The starting design is a 64-residue minibinder that sets two helices against precorrin-2 dehydrogenase from Methanobacteriaceae. All structures and outcomes described here are computed, and none has been tested experimentally.

Target sequence: MGWTPLFLQMDNKNVLIVGSGEVGRRRAKRFINAGANVTIIGKTDDNDLKKLGASIKSVAEIDKWIDWSDLVVVATSNPDLNEYISTVTDNKLINRADDPESGNIIVPSSFFIGDVQICIFTKGKSPLMAKQLRKKIQKVISNHEILQMELQDFTRKIIKNQVNDQKKRKEYLYQILDDKNVNDLLNDGKIEDAKLYVANYLEKKFKTVEK

Starting binder sequence: MTRKEMIRQLLKLESRRAQALGQTEAQIEEAGVGAVRAFRRGEMSVDEARRLIRELQAEFAARQ

The predicted pose of the binder on its target:
Amino acid sequence: MGWTPLFLQMDNKNVLIVGSGEVGRRRAKRFINAGANVTIIGKTDDNDLKKLGASIKSVAEIDKWIDWSDLVVVATSNPDLNEYISTVTDNKLINRADDPESGNIIVPSSFFIGDVQICIFTKGKSPLMAKQLRKKIQKVISNHEILQMELQDFTRKIIKNQVNDQKKRKEYLYQILDDKNVNDLLNDGKIEDAKLYVANYLEKKFKTVEK
Amino acid sequence: MTRKEMIRQLLKLESRRAQALGQTEAQIEEAGVGAVRAFRRGEMSVDEARRLIRELQAEFAARQ
Repeated sequence: MGWTPLFLQMDNKNVLIVGSGEVGRRRAKRFINAGANVTIIGKTDDNDLKKLGASIKSVAEIDKWIDWSDLVVVATSNPDLNEYISTVTDNKLINRADDPESGNIIVPSSFFIGDVQICIFTKGKSPLMAKQLRKKIQKVISNHEILQMELQDFTRKIIKNQVNDQKKRKEYLYQILDDKNVNDLLNDGKIEDAKLYVANYLEKKFKTVEK
Repeated sequence: MTRKEMIRQLLKLESRRAQALGQTEAQIEEAGVGAVRAFRRGEMSVDEARRLIRELQAEFAARQ
């Protein structure tokens, strides 16, 4: 019982961020980068946030912007304002950046390695260990793995059009994963050559099966 | 009027009054949350809150 990880599609969703301090700014940048419409409650002439497309509004309008929002971030150091938001906000996603377990969503630290996004949630037990785990993950996942992921996606699309049996689809994917020529090409960063090799390899395999 | 709606009205009306007086965003915030805090602590009774809300609503209606 408790927290389960999800990726939320935030394109054109409405995010209200209450608080324009460091935490509020980081949340604003994160949601803007995800394609959300971001409104910030606070006083700031922060040109960086305005350049990113954030709207800045007064707390006097807070109820309007709560109603407008799909998701609310509580990022102020004012306990009375934080409690107000919790009291008046119903049936909304609430990230309590000030007290994560008092909300109903977590916005964890995350990072990308290529197109792979990785999030680490430790229930706040050790920020130092979360940092160390991130560093270990960043060391283990090399450019080869990123290129292999791209190649596997390419391969799966070819196989899906030619093979209906899920077990055989998986078998072909493992053949490519373990193929010495593929791995040599990916180690050299030659993703387009690897795609060509895979296409030719599978073409030969499918001609044999047609018979 | 429910307790939750009184809290919303207190924050809205007091913060908007501070805003109309040209106060800073920090003062606007304190005006709103200060009223809510006084109500929650019992420093402002339910009857006092209702009267204040009606007086402020009338004040803003007269400005339009």

On the binder's first helix, I7 and L11 rest against target Y84, and S15 against target A60. Binder K4 and R8 flank target V88, K4 forming a salt bridge with D90 and R8 with D63 and D67. On the second helix, binder E25, E29 and R40 hydrogen-bond to the target, V33 touches target D80 and L81, and R37 pairs with D80. Each mutant is built on, and compared with, the best design so far, called the current lead.

## Mutant 1: R40M

Binder R40, on the second helix, hydrogen-bonds to target T87. When it becomes methionine, the predicted outcome is a decline in binding. M40 and binder V36 now both touch target Y84, but this apparently does not repay the loss of a hydrogen bond and a positive charge beside an acidic surface.

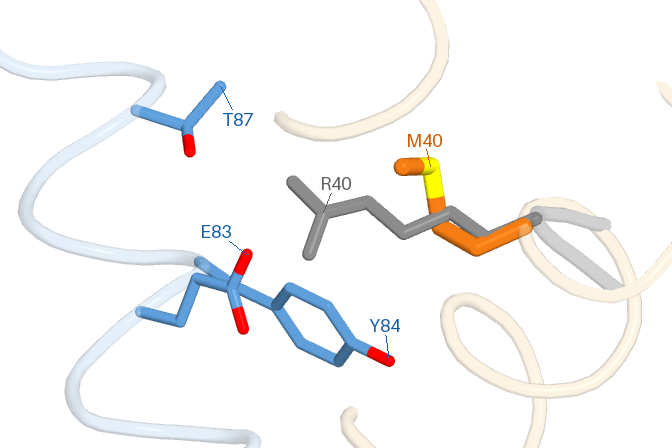
R40M near target E83, Y84 and T87, with the old side chain gray, the new one orange and target residues blue. The close-ups each come from a single predicted structure, whose polar contacts are dashed; the text follows the consensus of the predictions, so the two can differ.

## Mutant 2: I7M/L11P

Binder I7 and L11 both lie against target Y84. With I7M/L11P, affinity will probably fall sharply. The binder can no longer be placed reliably. Proline lacks the backbone hydrogen a helix needs and is the likelier culprit, though neither mutation is tested alone.

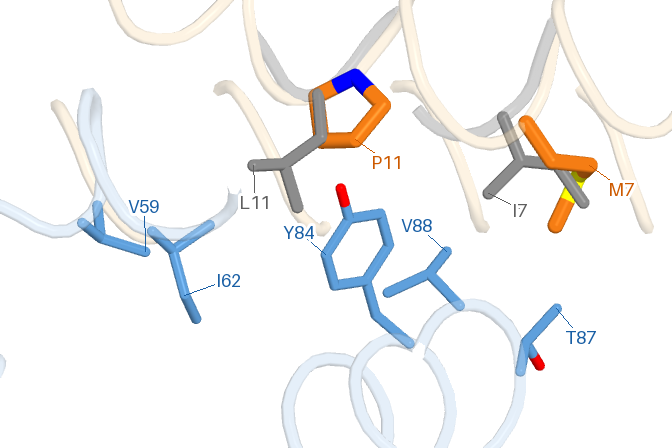
I7M/L11P laid onto the earlier pose, with target V59, I62, Y84, T87 and V88.

## Mutant 3: S15E

The small binder residue S15 sits against target A60. S15E likely makes a much looser binder than the current lead. No dependable binding mode emerges, perhaps because a longer, charged side chain is hard to accommodate against alanine's methyl group.

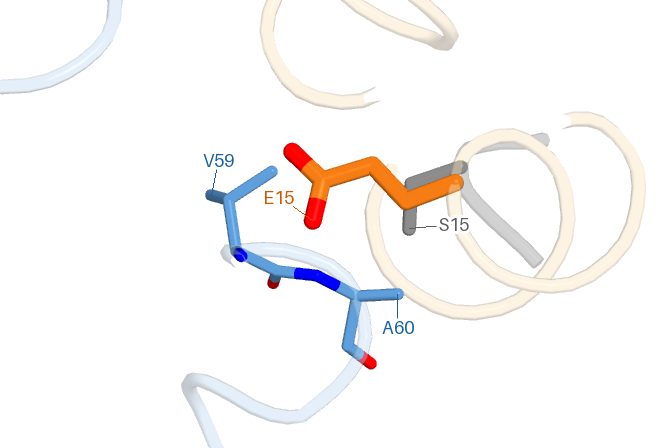
S15E laid onto the earlier pose, beside target V59 and A60.

## Mutant 4: K4F/L11I

Binder K4 touches target V88 and pairs with D90, while L11 meets Y84. When K4F/L11I is introduced, predicted affinity drops steeply, and the binder's position becomes uncertain. Phenylalanine cannot form the salt bridge, and isoleucine moves bulk toward the helix backbone; either could be responsible.

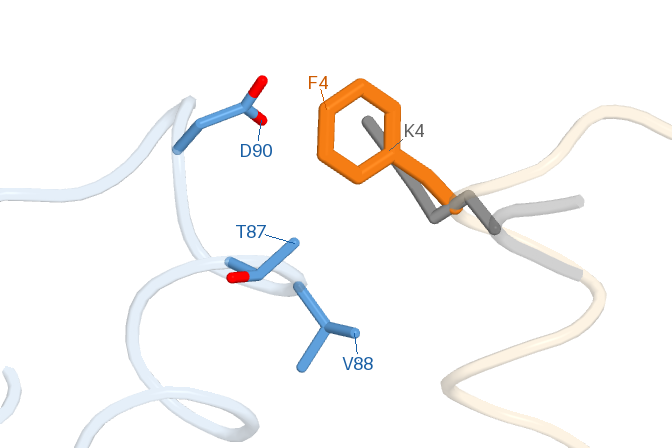
K4F with target T87, V88 and D90.

## Mutant 5: E29N

Binder E29, on the second helix, hydrogen-bonds to target N78 and leans on L81. Changing it to asparagine brings a large decline in predicted binding. The complex has no well-defined arrangement. Asparagine can still hydrogen-bond, but it is shorter and offers L81 less nonpolar surface, which may explain the loss.

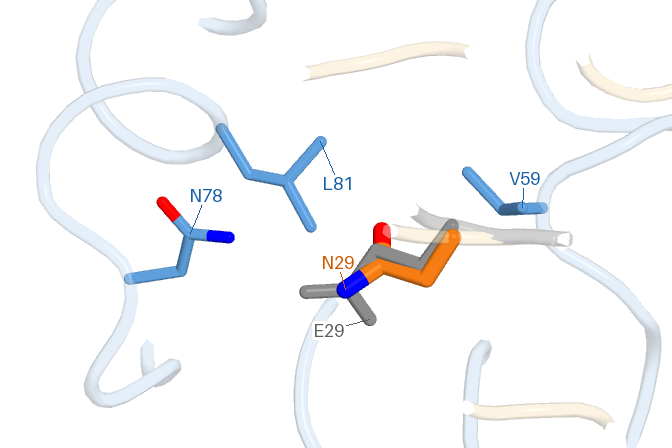
E29N with target V59, N78 and L81.

## Mutant 6: I7Y/R40Q

Binder I7 contacts target Y84, and R40 bonds to T87. With I7Y/R40Q, affinity will probably decrease greatly. Y7 reaches both Y84 and T87, and binder V36 meets Y84, but Q40 only grazes E83 and T87. Binder E25 also loses its hydrogen bond to the backbone of target V59. As with R40M, added contact seems a poor exchange for hydrogen bonds, although the two mutations cannot be separated.

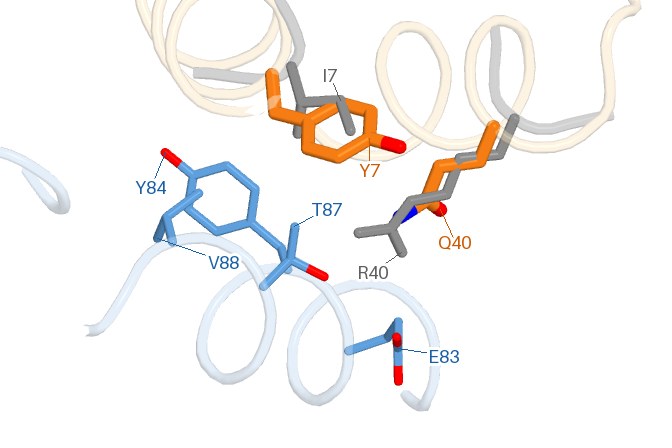
I7Y/R40Q with target E83, Y84, T87 and V88.

## Mutant 7: E29A

Alanine now replaces binder E29, the partner of target N78 and L81. This likely gives a far looser binder, for which no trustworthy placement is found. Alanine suits a helix, so lost side-chain contact is a more plausible cause than a damaged fold.

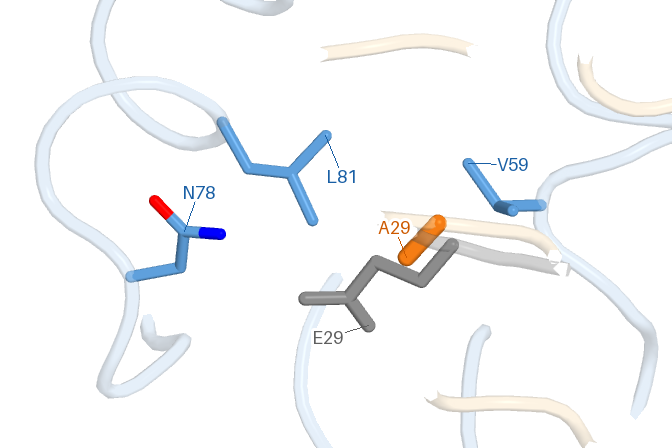
E29A with target V59, N78 and L81.

## Mutant 8: S15R/E25Q

Binder S15 touches target A60, while E25 lies against K43 and S58 and hydrogen-bonds to S58 and the V59 backbone. When both are mutated, predicted affinity falls a long way, and the docking becomes unreliable. Arginine may crowd A60, as glutamate may have done, and glutamine removes a negative charge near K43. Their shares of the loss are unknown.

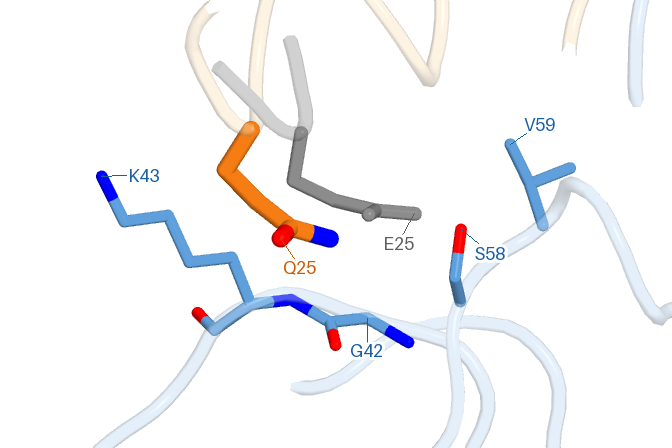
E25Q laid onto the earlier pose, with target G42, K43, S58 and V59.

## Mutant 9: E29I

Here binder E29, which spans target N78 and L81, becomes isoleucine. The computed outcome is a large decline, with no settled binding mode. Nonpolar character alone is evidently insufficient: isoleucine gives up the hydrogen bond, and its branch next to the backbone may fit poorly against L81.

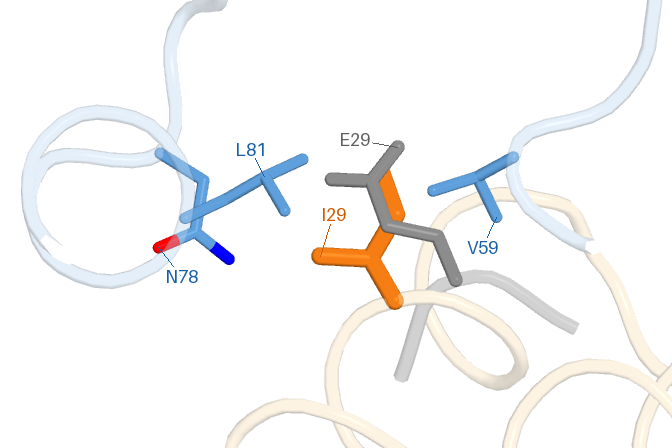
E29I with target V59, N78 and L81.

## Mutant 10: L11M

Binder L11 rests on target Y84. With methionine in its place, affinity will probably increase. M11 keeps Y84 and also reaches target I62, while binder Q19 and I28 gain contact with A60. The longer, flexible side chain plausibly fills this hydrophobic patch better and lets the helices settle closer. This mutant becomes the current lead.

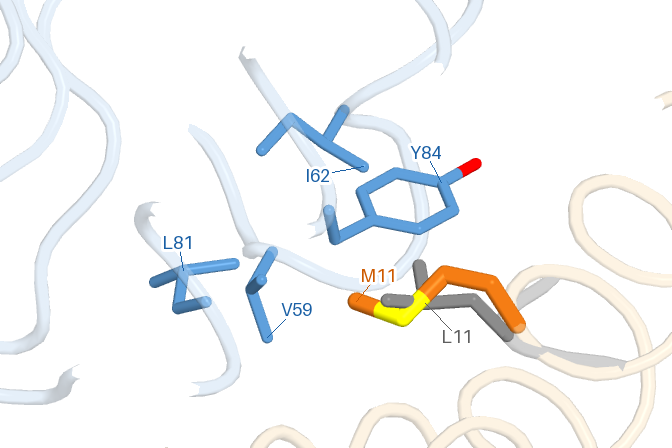
L11M with target V59, I62, L81 and Y84.

## Mutant 11: I7L/E14A

Binder I7 lies against target Y84, whereas E14, also on the first helix, has no lasting target contact. I7L/E14A likely makes a tighter binder than the current lead. L7 only brushes Y84 and T87, and A14 stays clear of the target, so the contacts do not explain the gain. Both new residues favor helices, which may help. The pair is carried forward with L11M.

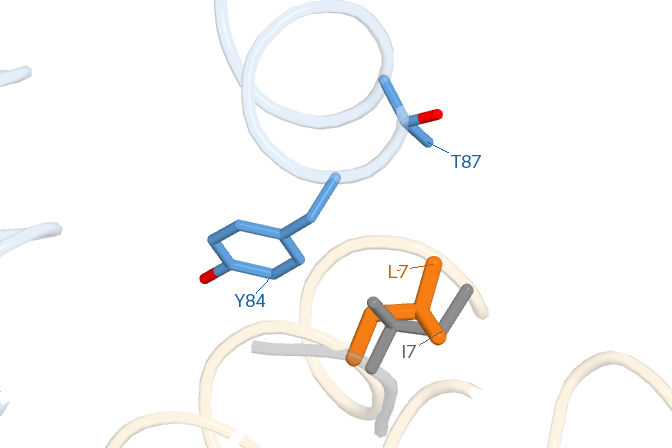
I7L with target Y84 and T87.

## Mutant 12: E25H/E29L

Binder E25 bonds to target S58 and the V59 backbone, and E29 bonds to N78 and touches L81. When E25H/E29L is introduced, predicted affinity roughly holds, and the current lead stays. H25 lies against target G42 and K43, L29 meets V59 and L81, and binder I28 loses A60. New packing seems to offset the lost hydrogen bonds. Leucine branches farther from the backbone than isoleucine and may therefore fit better, although it is tested only alongside H25 and in a later lead.

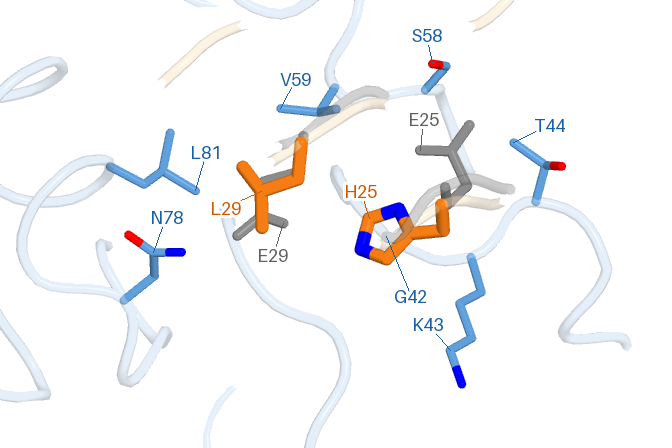
E25H/E29L with target G42, K43, T44, S58, V59, N78 and L81.

## Mutant 13: E25W

Tryptophan replaces binder E25, the hydrogen-bond partner of target S58 and V59. Predicted binding declines severely, and the binder finds no reliable seat. The large double ring cannot reproduce glutamate's bonds and may be too bulky for a site that takes histidine in the preceding double mutant.

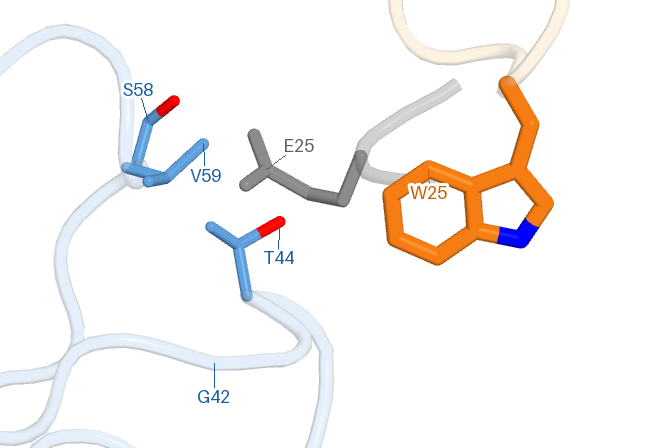
E25W laid onto the earlier pose, with target G42, T44, S58 and V59.

## Mutant 14: A14E/Q23K

Neither binder A14 nor Q23, in the loop between the helices, makes steady contact with the target. With A14E/Q23K, affinity will probably stay about the same. The new residues also stay off the target, and neither is kept. That glutamate can return to position 14 hints that I7L drove the earlier gain, though Q23K could mask a cost.

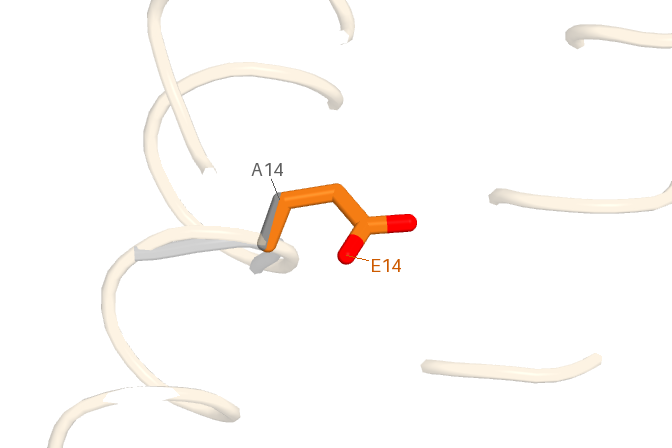
A14E, with no target residue near enough to be drawn.

## Mutant 15: E29D

Aspartate preserves the charge of binder E29, which contacts target N78 and L81, but is one carbon shorter. E29D likely makes a much looser binder, and its position on the target is unresolved. Charge alone appears insufficient: the shorter chain may miss N78 while putting polar atoms where L81 would favor carbon.

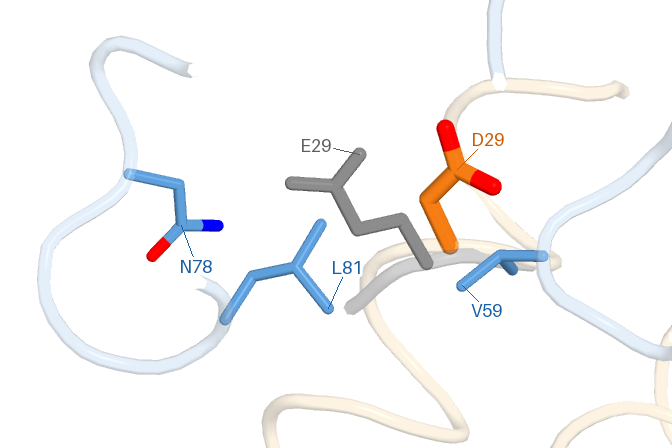
E29D with target V59, N78 and L81.

## Mutant 16: Q23L

Binder Q23 has no persistent target partner. When leucine takes this loop position, predicted affinity is essentially unchanged. L23 makes no steady contact either, which probably explains the indifference, and the current lead is retained.

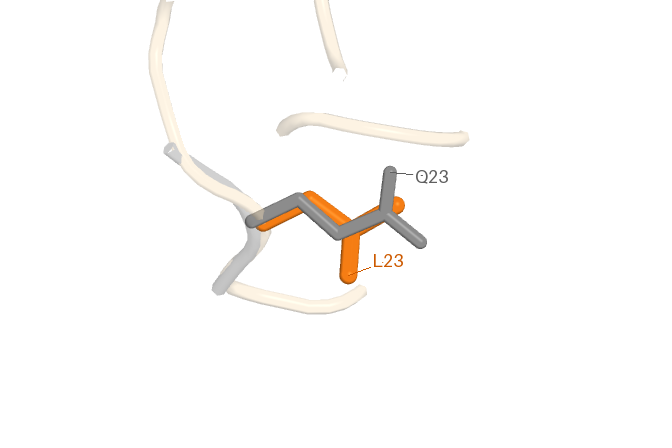
Q23L, with no target residue near enough to be drawn.

## The final design and what the target favors

The best design is I7L/L11M/E14A, which is predicted to bind far better than the start and has a confidently modelled interface.

Final binder sequence: MTRKEMLRQLMKLASRRAQALGQTEAQIEEAGVGAVRAFRRGEMSVDEARRLIRELQAEFAARQ

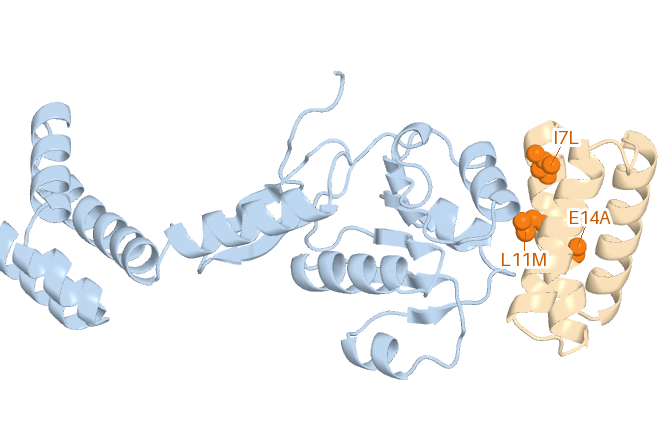
The final complex, with the target pale blue, the binder pale orange and the side chains that differ from the start as orange spheres.

The predictions favor a nonpolar center with polar anchors around it. Binder M11 and V36 cover target Y84, V33 meets L81, and I28 lies against V59 and A60. Flexible methionine is preferred to leucine at binder position 11, and proline is best avoided there. Leucine at 7 belongs to the best combination despite its light contact. Position 15, facing target A60, appears to need a small residue, since both mutants with a long, charged one there fare badly.

The target's acidic residues are met by positive side chains: binder K4 pairs with D90, R8 with D67, and both R37 and R40 with D80 in the final model. Every mutant that removes K4 or R40 is predicted to bind less well, while R8 and R37 are untested.

Binder Q19 and E25 hydrogen-bond to target S58, E25 also to the V59 backbone, and E29 to N78. The predictions favor glutamate at both 25 and 29, with histidine and leucine together as a comparable alternative. They disfavor tryptophan at 25 and alanine, asparagine, aspartate or isoleucine at 29. Binder positions 14 and 23 lie off the interface and appear to leave more freedom.